# Binder design against a *Sphingomonas* acyl-CoA thioesterase

The target is an acyl-CoA thioesterase from *Sphingomonas*, possibly one domain of it, and the binder is an 80-residue miniprotein.

Target sequence: MTNETITGDKMASDAGLRLAHYPYHYTTALRQSDSRGNGHVANGKLAALADDAREDVHTKIMGDRMAGHALHIVESNFRFLHEVTYPGSLIIGVGIEEIGNSSLREVLGFFRDDRCYVFSRLVIVKTAGGRSAPLTSEERARAEAFLVRR

Starting design: FEDRILRAFQLDDDLEDFRVEVEEEGPGVWVVFVFDRENDELAVRMTIRIDDDGSITFNFYNDDLDDAVIYALMDFVSDN

Structure prediction before any mutation:
């Protein structure tokens, strides 16, 4: 079990490639500065947008957190399926595949016109004072609102 | 592939505090290790797979990692 790493071989089932799979949707307009001179949006810029898309979800889960409590990414997997072009917008779907004792498995899909351009899986750990800490029952209940749809 | 990553780290002033090692683990599969030059500690370990259809997969572990280095590395790989 501990040696199972998200390597990028494990694509989401077809469900993860559909926007409806994700309970939370974040819409963002791309800027010319997001693109390279050839009109393609850089992969690092797309990865940075994942952070923006997740921010509201994490805030809603944590609520009024105690000092020193946080959610941290400990593993990231990004699969870039198709090049994203400027101009235009993206919808980033965010959801949770699994709620562990101190961890969340998050998934994101980047969409335009019902096509998935980027898929990501993240392992997130709740910490307190720099150490993993269990989700409270309230945090767990709020996280359940973001479980992905089949 | 290896030479492109190595040259990118040599030429980018924002990355001058880092050195990089690249290992091929199989056809189209690479592991990139980025080290802080000051203390020689591992800053980023990233597995990169480039598939025949052109899709690219990045896998890495984030424990106090430098996001700027990670994003720059993703950008370097995507520059054709």
């Amino acid at each position: 079990m501990t040696n199972e790493t998200i390597t990028g071989d494990k694509m989401a089932s077809d469900a993860g490639l559909r926007l409806a799979h994700y309970p939370y949707h974040y819409t963002t307009a791309l800027r010319q500065s997001d693109s390279r001179g050839n009109g393609h949006v850089a992969n690092g810029k797309l990865a940075a947008l994942a952070d923006d898309a997740r921010e509201d979800v994490h805030t809603k889960i944590m609520g009024d957190r105690m000092a020193g409590h946080a959610l941290h990414i400990v593993e990231s997997n990004f699969r870039f399926l198709h090049e994203v072009t400027y101009p235009g917008s993206l919808i980033i779907g965010v959801g949770i595949e699994e709620i562990g004792n101190s961890s969340l498995r998050e998934v994101l899909g980047f969409f335009r016109d019902d096509r998935c351009y980027v898929f990501s899986r993240l392992v997130i750990v709740k910490t307190a004072g720099g150490r993993s800490a269990p989700l409270t029952s309230e945090e767990r209940a709020r996280a359940e609102a973001f479980l992905v749809r089949r | 592939f290896e030479d492109r990553i190595l040259r990118a780290f040599q030429l980018d002033d924002d990355l001058e505090d880092f050195r990089v090692e690249v290992e091929e683990e199989g056809p189209g599969v690479w592991v990139v290790f980025v080290f802080d030059r000051e203390n020689d500690e591992l800053a980023v370990r990233m597995t990169i797979r480039i598939d025949d259809d052109g899709s690219i997969t990045f896998n890495f572990y984030n424990d106090d990692l430098d996001d700027a280095v990670i994003y720059a590395l993703m950008d370097f790989v995507s520059d054709n």

Every structure and every outcome below was computed by a prediction model, and nothing was measured in the lab.

## Strand 4 and helix 2

Round 1 combined three replacements: T57D on the binder's strand 4, D63I in the loop after it, and D75N on helix 2. Predicted binding was reduced, so the starting design remained the best design so far. T57 had made only marginal contact with the target, whereas D57 formed a hydrogen bond to the target's N77 and a salt bridge with its R79. Position 63 had no steady target contact before or after. N75 kept D75's hydrogen bond to the backbone of the target's G44 but lost the negative charge. Contacts made by the binder's N59 and F60 also disappeared, which may have offset D57's gains.

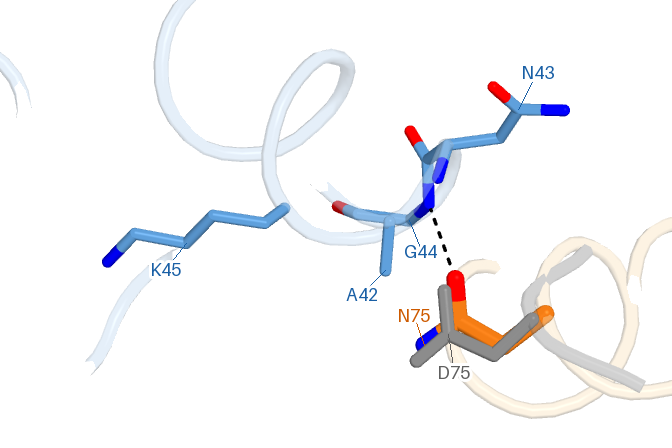
Close-up of D75N, with the old side chain in gray, the new one in orange and the target's A42, N43, G44 and K45 in blue. These views use one predicted model apiece and draw its polar contacts as dashes; the text goes by what most predictions agree on, which may be fewer bonds.

Round 2 brought R49K on strand 3 with S55N and F58H on strand 4. In silico, the variant underperformed the starting design by a wide margin and was dropped. Position 49 touched nothing on the target either way. S55 had a hydrogen bond to the target's R79 and packed against L81; N55 held neither firmly. H58 kept F58's backbone pairing with the target's F78 and its packing on F80. The weakened contacts at position 55 are a likely contributor, though the three replacements were not separated.

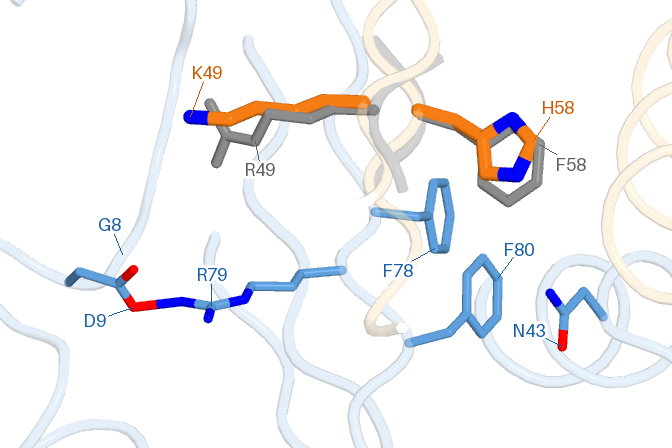
Close-up of F58H and R49K, near the target's N43, F78, R79 and F80.

Round 3 tested T57D and D63I again, now with M74I on helix 2. Predicted binding improved, and this became the best design so far. D57 again bonded to the target's N77 and lay against R79. I63 now packed on I73, V74 and E75, and its backbone paired with V74. M74 had covered A47, F78 and F80; I74 kept the two phenylalanines and added N43 and G44. Greasy side chains at 63 and 74 probably suit these surfaces. Since rounds 1 and 3 share two replacements, their opposite results turn on D75N versus M74I, but not on which mattered more.

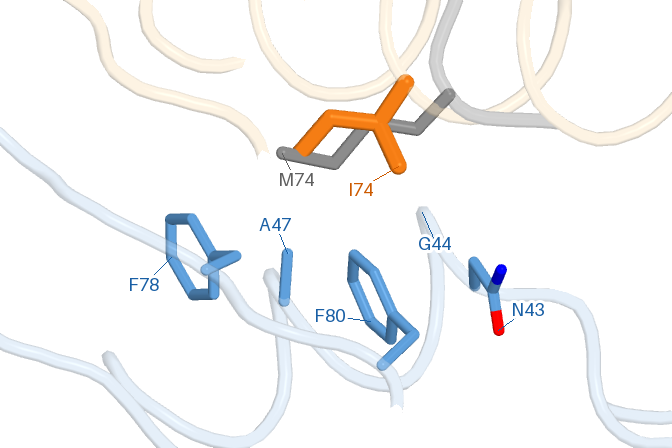
Close-up of M74I, facing the target's N43, G44, A47, F78 and F80.

## The helix face at Y71

Round 4 introduced E25G on strand 1, R49M on strand 3 and Y71E on helix 2. Predicted binding was reduced, and the round 3 design stayed in place. Positions 25 and 49 had no steady target contact. Y71 had packed on the target's G44, A47 and A48 and hydrogen-bonded to D51. E71 lost A47 and that bond, and set a negative charge close to D51's own. Repulsion between the two acids probably contributed.

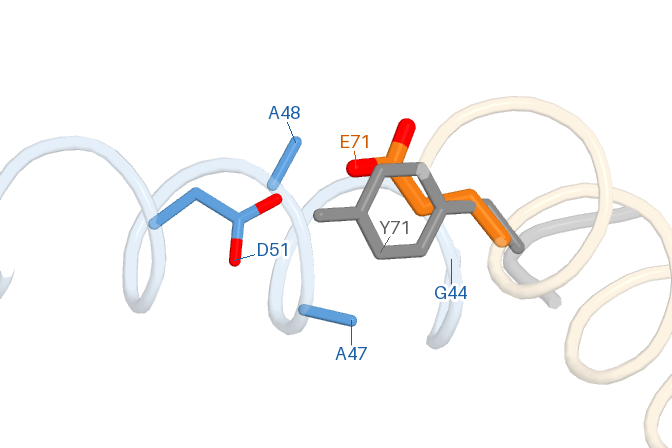
Close-up of Y71E, beside the target's G44, A47, A48 and D51.

## Strands 3 and 4

Round 5 made D51F on strand 3, and F58V and N59H on strand 4. The result outperformed its predecessor in silico and became the best design so far. D51's salt bridge with the target's R79 gave way to F51 packing on the same residue. V58 kept its backbone bonds to N77 and F78 but lost F58's packing on F80. H59 retained N59's contacts with N77 and added a hydrogen bond to E75 as well as packing on it. That extra reach to E75 may have helped, but the credit cannot be divided among the three.

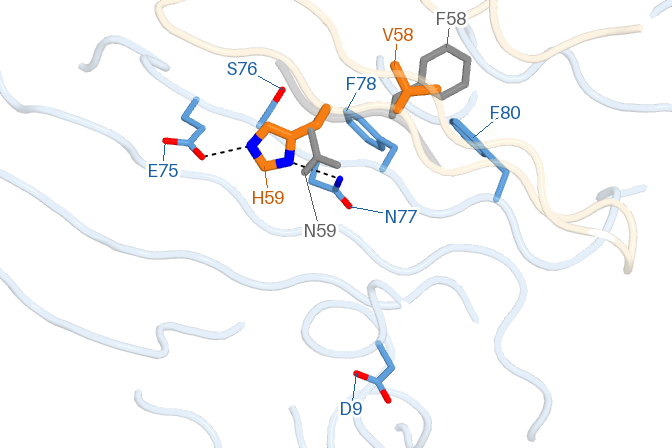
Close-up of F58V and N59H, with the target's E75, S76, N77, F78 and F80.

Round 6 paired I56V on strand 4 with Q10E on helix 1 and F76I on helix 2. Predicted binding improved again, and these replacements were carried forward. Positions 10 and 76 made no steady target contact, while V56 preserved I56's backbone pairing with the target's F80. Elsewhere, the binder's V58, F60 and Y61 gained packing on F80, S76 and E75, while H59 and I63 lost hydrogen bonds. These mixed changes do not pin down a cause.

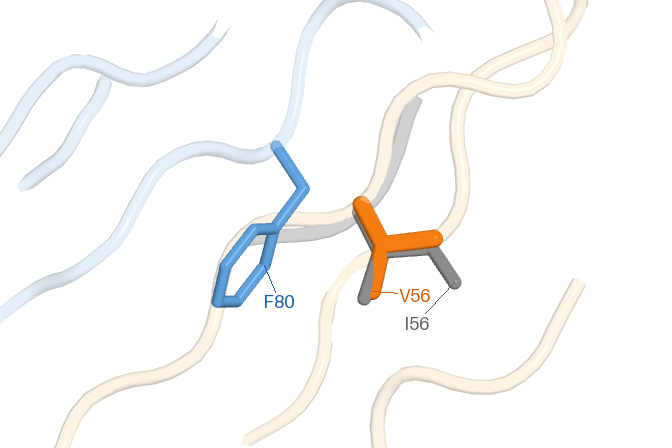
Close-up of I56V, next to the target's F80.

## Y71 and the outer surfaces

Round 7 changed F1Y at the start of the chain, F18Y on strand 1 and Y71R on helix 2. Predicted binding was reduced, leaving the round 6 design as the best so far. The two new tyrosines touched no target residue. R71 still packed on the target's G44, A47 and A48, and replaced Y71's hydrogen bond to D51 with a salt bridge. Charge therefore matched well here; losing the aromatic ring may have cost more than the salt bridge returned.

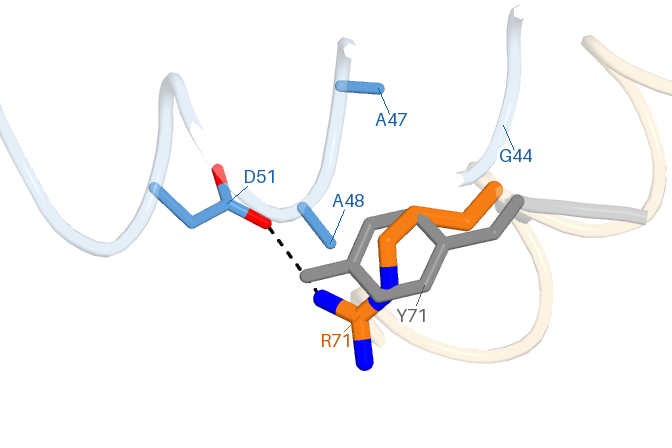
Close-up of Y71R, with the target's G44, A47, A48 and D51.

Round 8 comprised R19Y on strand 1, E41R in a loop and T47V on strand 3. Predicted binding was essentially unchanged, and the round 6 design was kept. None of these positions had steady contact with the target before or after, which fits the flat result. A few contacts shifted elsewhere, some gained and some lost.

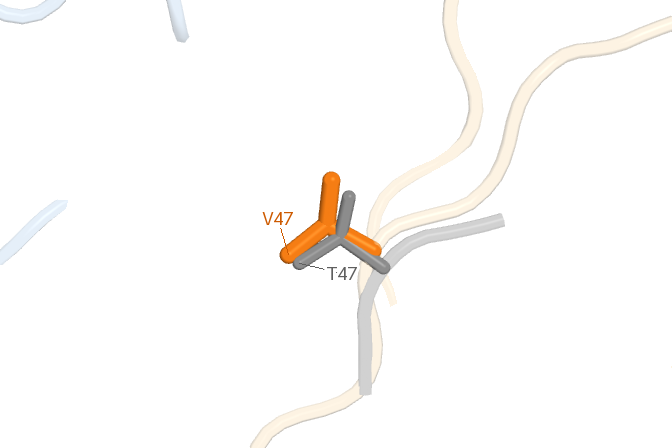
Close-up of T47V, where no target residue lies close enough to be drawn.

## Strand 4, the loop and helix 2

Round 9 put together F60H on strand 4, N62D in the loop and S78V near the end of helix 2. Predicted binding fell sharply, so the variant was not kept. H60 preserved the backbone pairing with the target's S76 and added a hydrogen bond, but no longer packed there. D62 kept its backbone pairing with V74 while losing N62's packing on I73 and V74 and its hydrogen bond to S76. V78 still packed on F80 but lost S78's contacts with N43. Valine cannot replace serine's side-chain hydrogen bond, one plausible part of the drop.

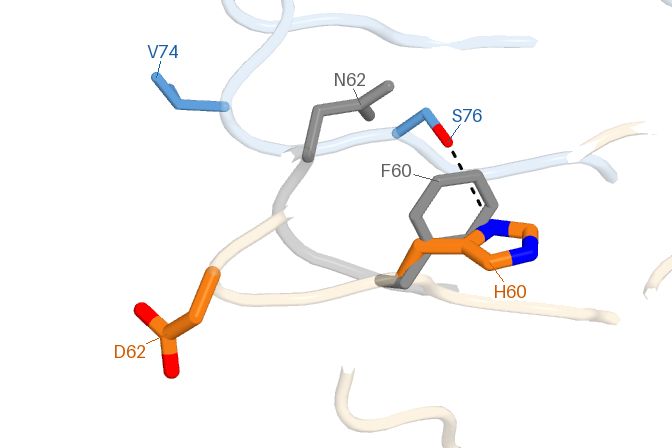
Close-up of N62D and F60H near the target's V74 and S76, with the old binder laid onto the new pose.

Round 10 combined V56H and V58N on strand 4 with D75L on helix 2. It underperformed badly in silico, and the best design so far stood. H56 kept the backbone pairing with the target's F80 and even packed on it. N58 exchanged packing on F80 for a hydrogen bond to the backbone of F78. D75 had formed a salt bridge with R36 and a hydrogen bond to the backbone of N43; L75 merely packed on G44. The binder's predicted position also shifted. Leucine's lack of charge opposite R36 is a likely contributor.

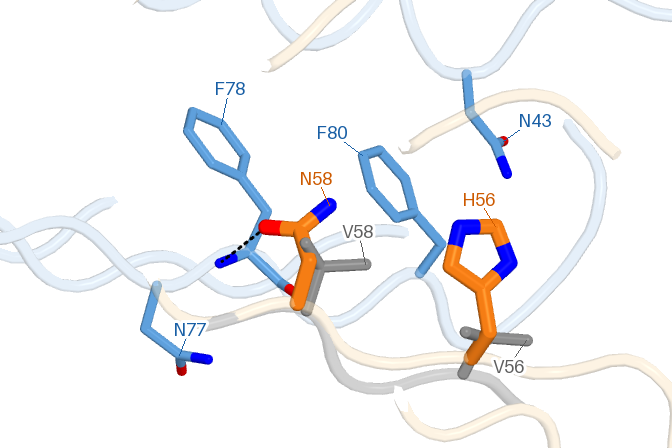
Close-up of V58N and V56H, with the target's N43, N77, F78 and F80.

Round 11 tried D57L on strand 4 with I74L and S78D on helix 2. Predicted binding was about the same, so the round 6 design was retained. L57 gave up the hydrogen bond to the target's N77 but packed on I6, N77 and R79. L74 still covered F78 and F80 and added N43. D78 kept its hold on N43 and gained a salt bridge with R36 and a hydrogen bond to H40, while losing S78's packing on F80. Gains and losses may simply have balanced.

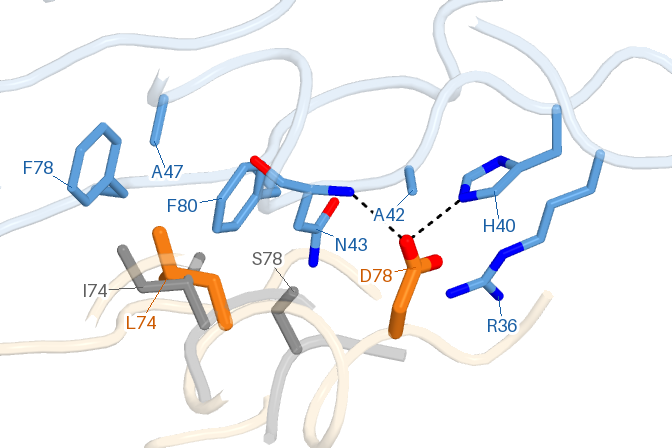
Close-up of I74L and S78D, with the target's R36, H40, N43, F78 and F80.

Round 12 placed V56Q, D57P and F60K together on strand 4. Predicted binding dropped steeply, and the variant was set aside. Previously, the backbones of V56 and F60 had paired with the target's F80 and S76, while D57 bonded to N77 and packed on R79. The model could not place this variant reliably, so its new contacts cannot be read. Proline is generally a poor fit within a strand, which may have contributed.

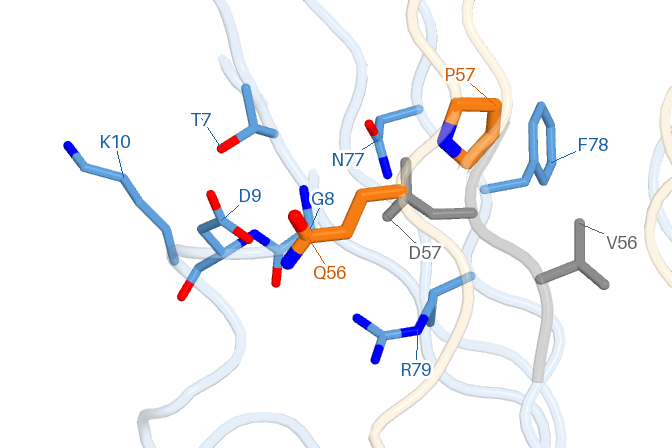
Close-up of D57P and V56Q near the target's N77, F78 and R79, with the variant laid onto the earlier design's pose.

Round 13 joined N62M in the loop to Y71S and D75L on helix 2. Predicted binding was greatly reduced, leaving the best design so far in place. M62 lost N62's firm contacts with the target's I73, V74 and S76. S71 had only slight contact with G44 and A48, and its hydrogen bond to D51 was gone. L75 again lacked the salt bridge with R36. Serine is probably too small to fill tyrosine's place, but all three positions lost contacts.

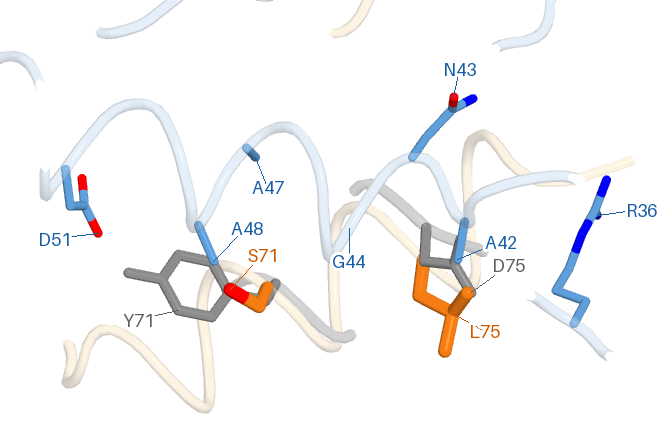
Close-up of Y71S and D75L, with the target's R36, N43, G44, A48 and D51.

Round 14 applied V58T and Y61F on strand 4 and I74R on helix 2. The variant fell far behind in silico and was not carried forward. T58 kept its backbone pairing with the target's F78 but lost packing on F80, while F61 packed on E75 just as Y61 had. R74 exchanged I74's packing on F78 and F80 for a salt bridge with D51 and contact with A47, and the binder's predicted position shifted. A charged side chain is probably a poor substitute for a greasy one beside two phenylalanines.

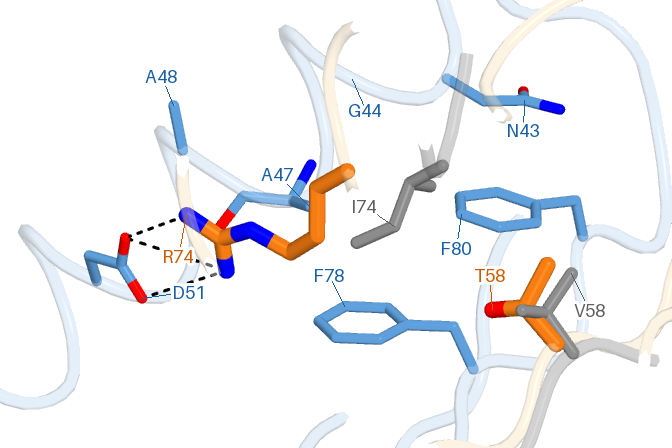
Close-up of I74R and V58T, with the target's A47, D51, F78 and F80.

Round 15 made F51L on strand 3, and D57S and F60Y on strand 4. Predicted binding was reduced, and the previous best remained. L51 still packed on the target's R79, and Y60 kept both the packing and the backbone pairing with S76. S57, however, had no firm hold on N77 or R79. Small and uncharged, serine probably offers those residues too little.

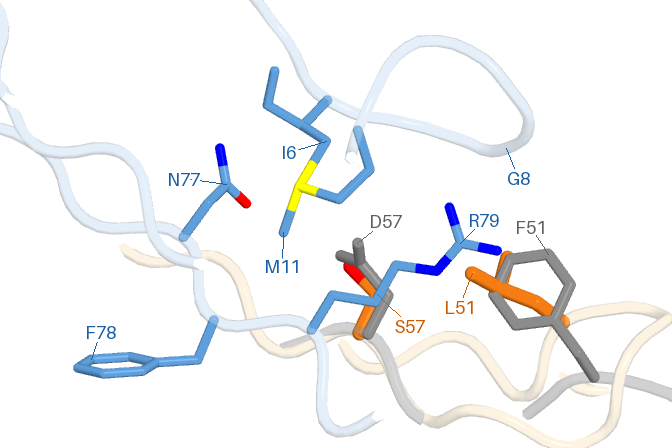
Close-up of D57S and F51L, facing the target's I6, N77, F78 and R79.

Round 16 set V56I, F60H and Y61L along strand 4. Predicted binding declined sharply, and the round 6 design was kept. I56 and H60 maintained their backbone pairing with the target's F80 and S76, H60 added a hydrogen bond to S76, and L61 still packed on E75. N62 lost its packing on I73 and its hydrogen bond to S76, but these contacts do not account for so large a drop.

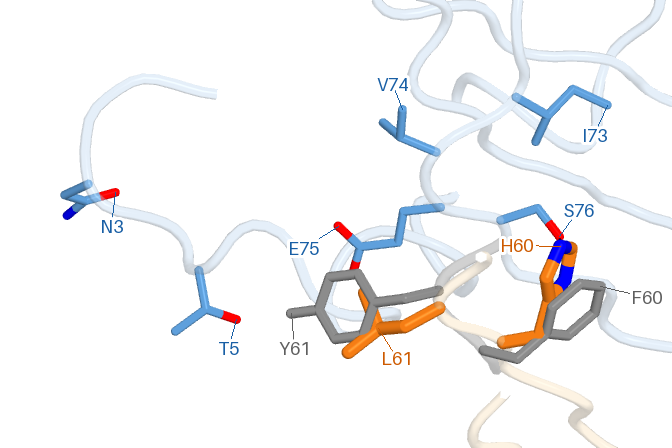
Close-up of F60H and Y61L, with the target's I73, V74, E75 and S76.

## The whole interface

The round 6 design was the best overall, with predicted binding far better than the start. It carries Q10E, D51F, I56V, T57D, F58V, N59H, D63I, M74I and F76I.

Final design: FEDRILRAFELDDDLEDFRVEVEEEGPGVWVVFVFDRENDELAVRMTIRIFDDGSVDVHFYNIDLDDAVIYALIDIVSDN

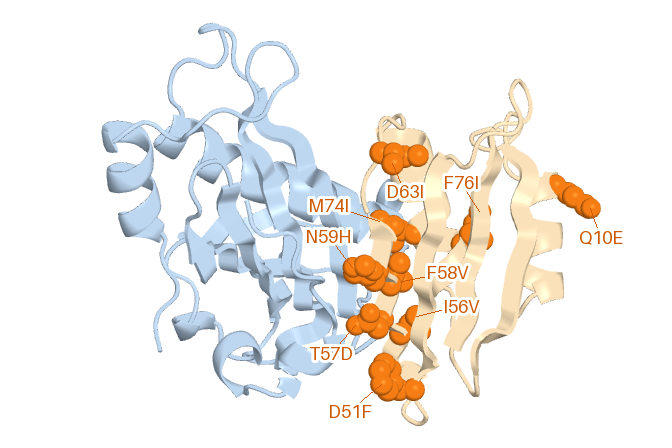
The whole final complex, with the target in pale blue, the binder in pale orange and the side chains that differ from the start as orange spheres.

## What this target wants from a binder

The predictions favor a strand 4 that pairs with the target's exposed strand from S76 to F80. Valine at 56 and 58 and phenylalanine at 60 are the safest choices; polar replacements there always came with losses, though never alone. Position 57 should engage N77 and R79, through aspartate or perhaps leucine, while histidine at 59 can reach E75. N62 is worth keeping for its contacts with I73, V74 and S76.

On helix 2, the predictions favor tyrosine at 71, against G44, A47, A48 and D51: glutamate, arginine and serine all appeared in weaker variants. Position 74 wants a greasy side chain against F78 and F80, and 75 an aspartate near R36. Position 78 should stay polar to hold N43, as serine or possibly aspartate. Best avoided are proline in strand 4, arginine at 74 and leucine at 75. Because replacements were tested in groups, these are leanings rather than isolated effects.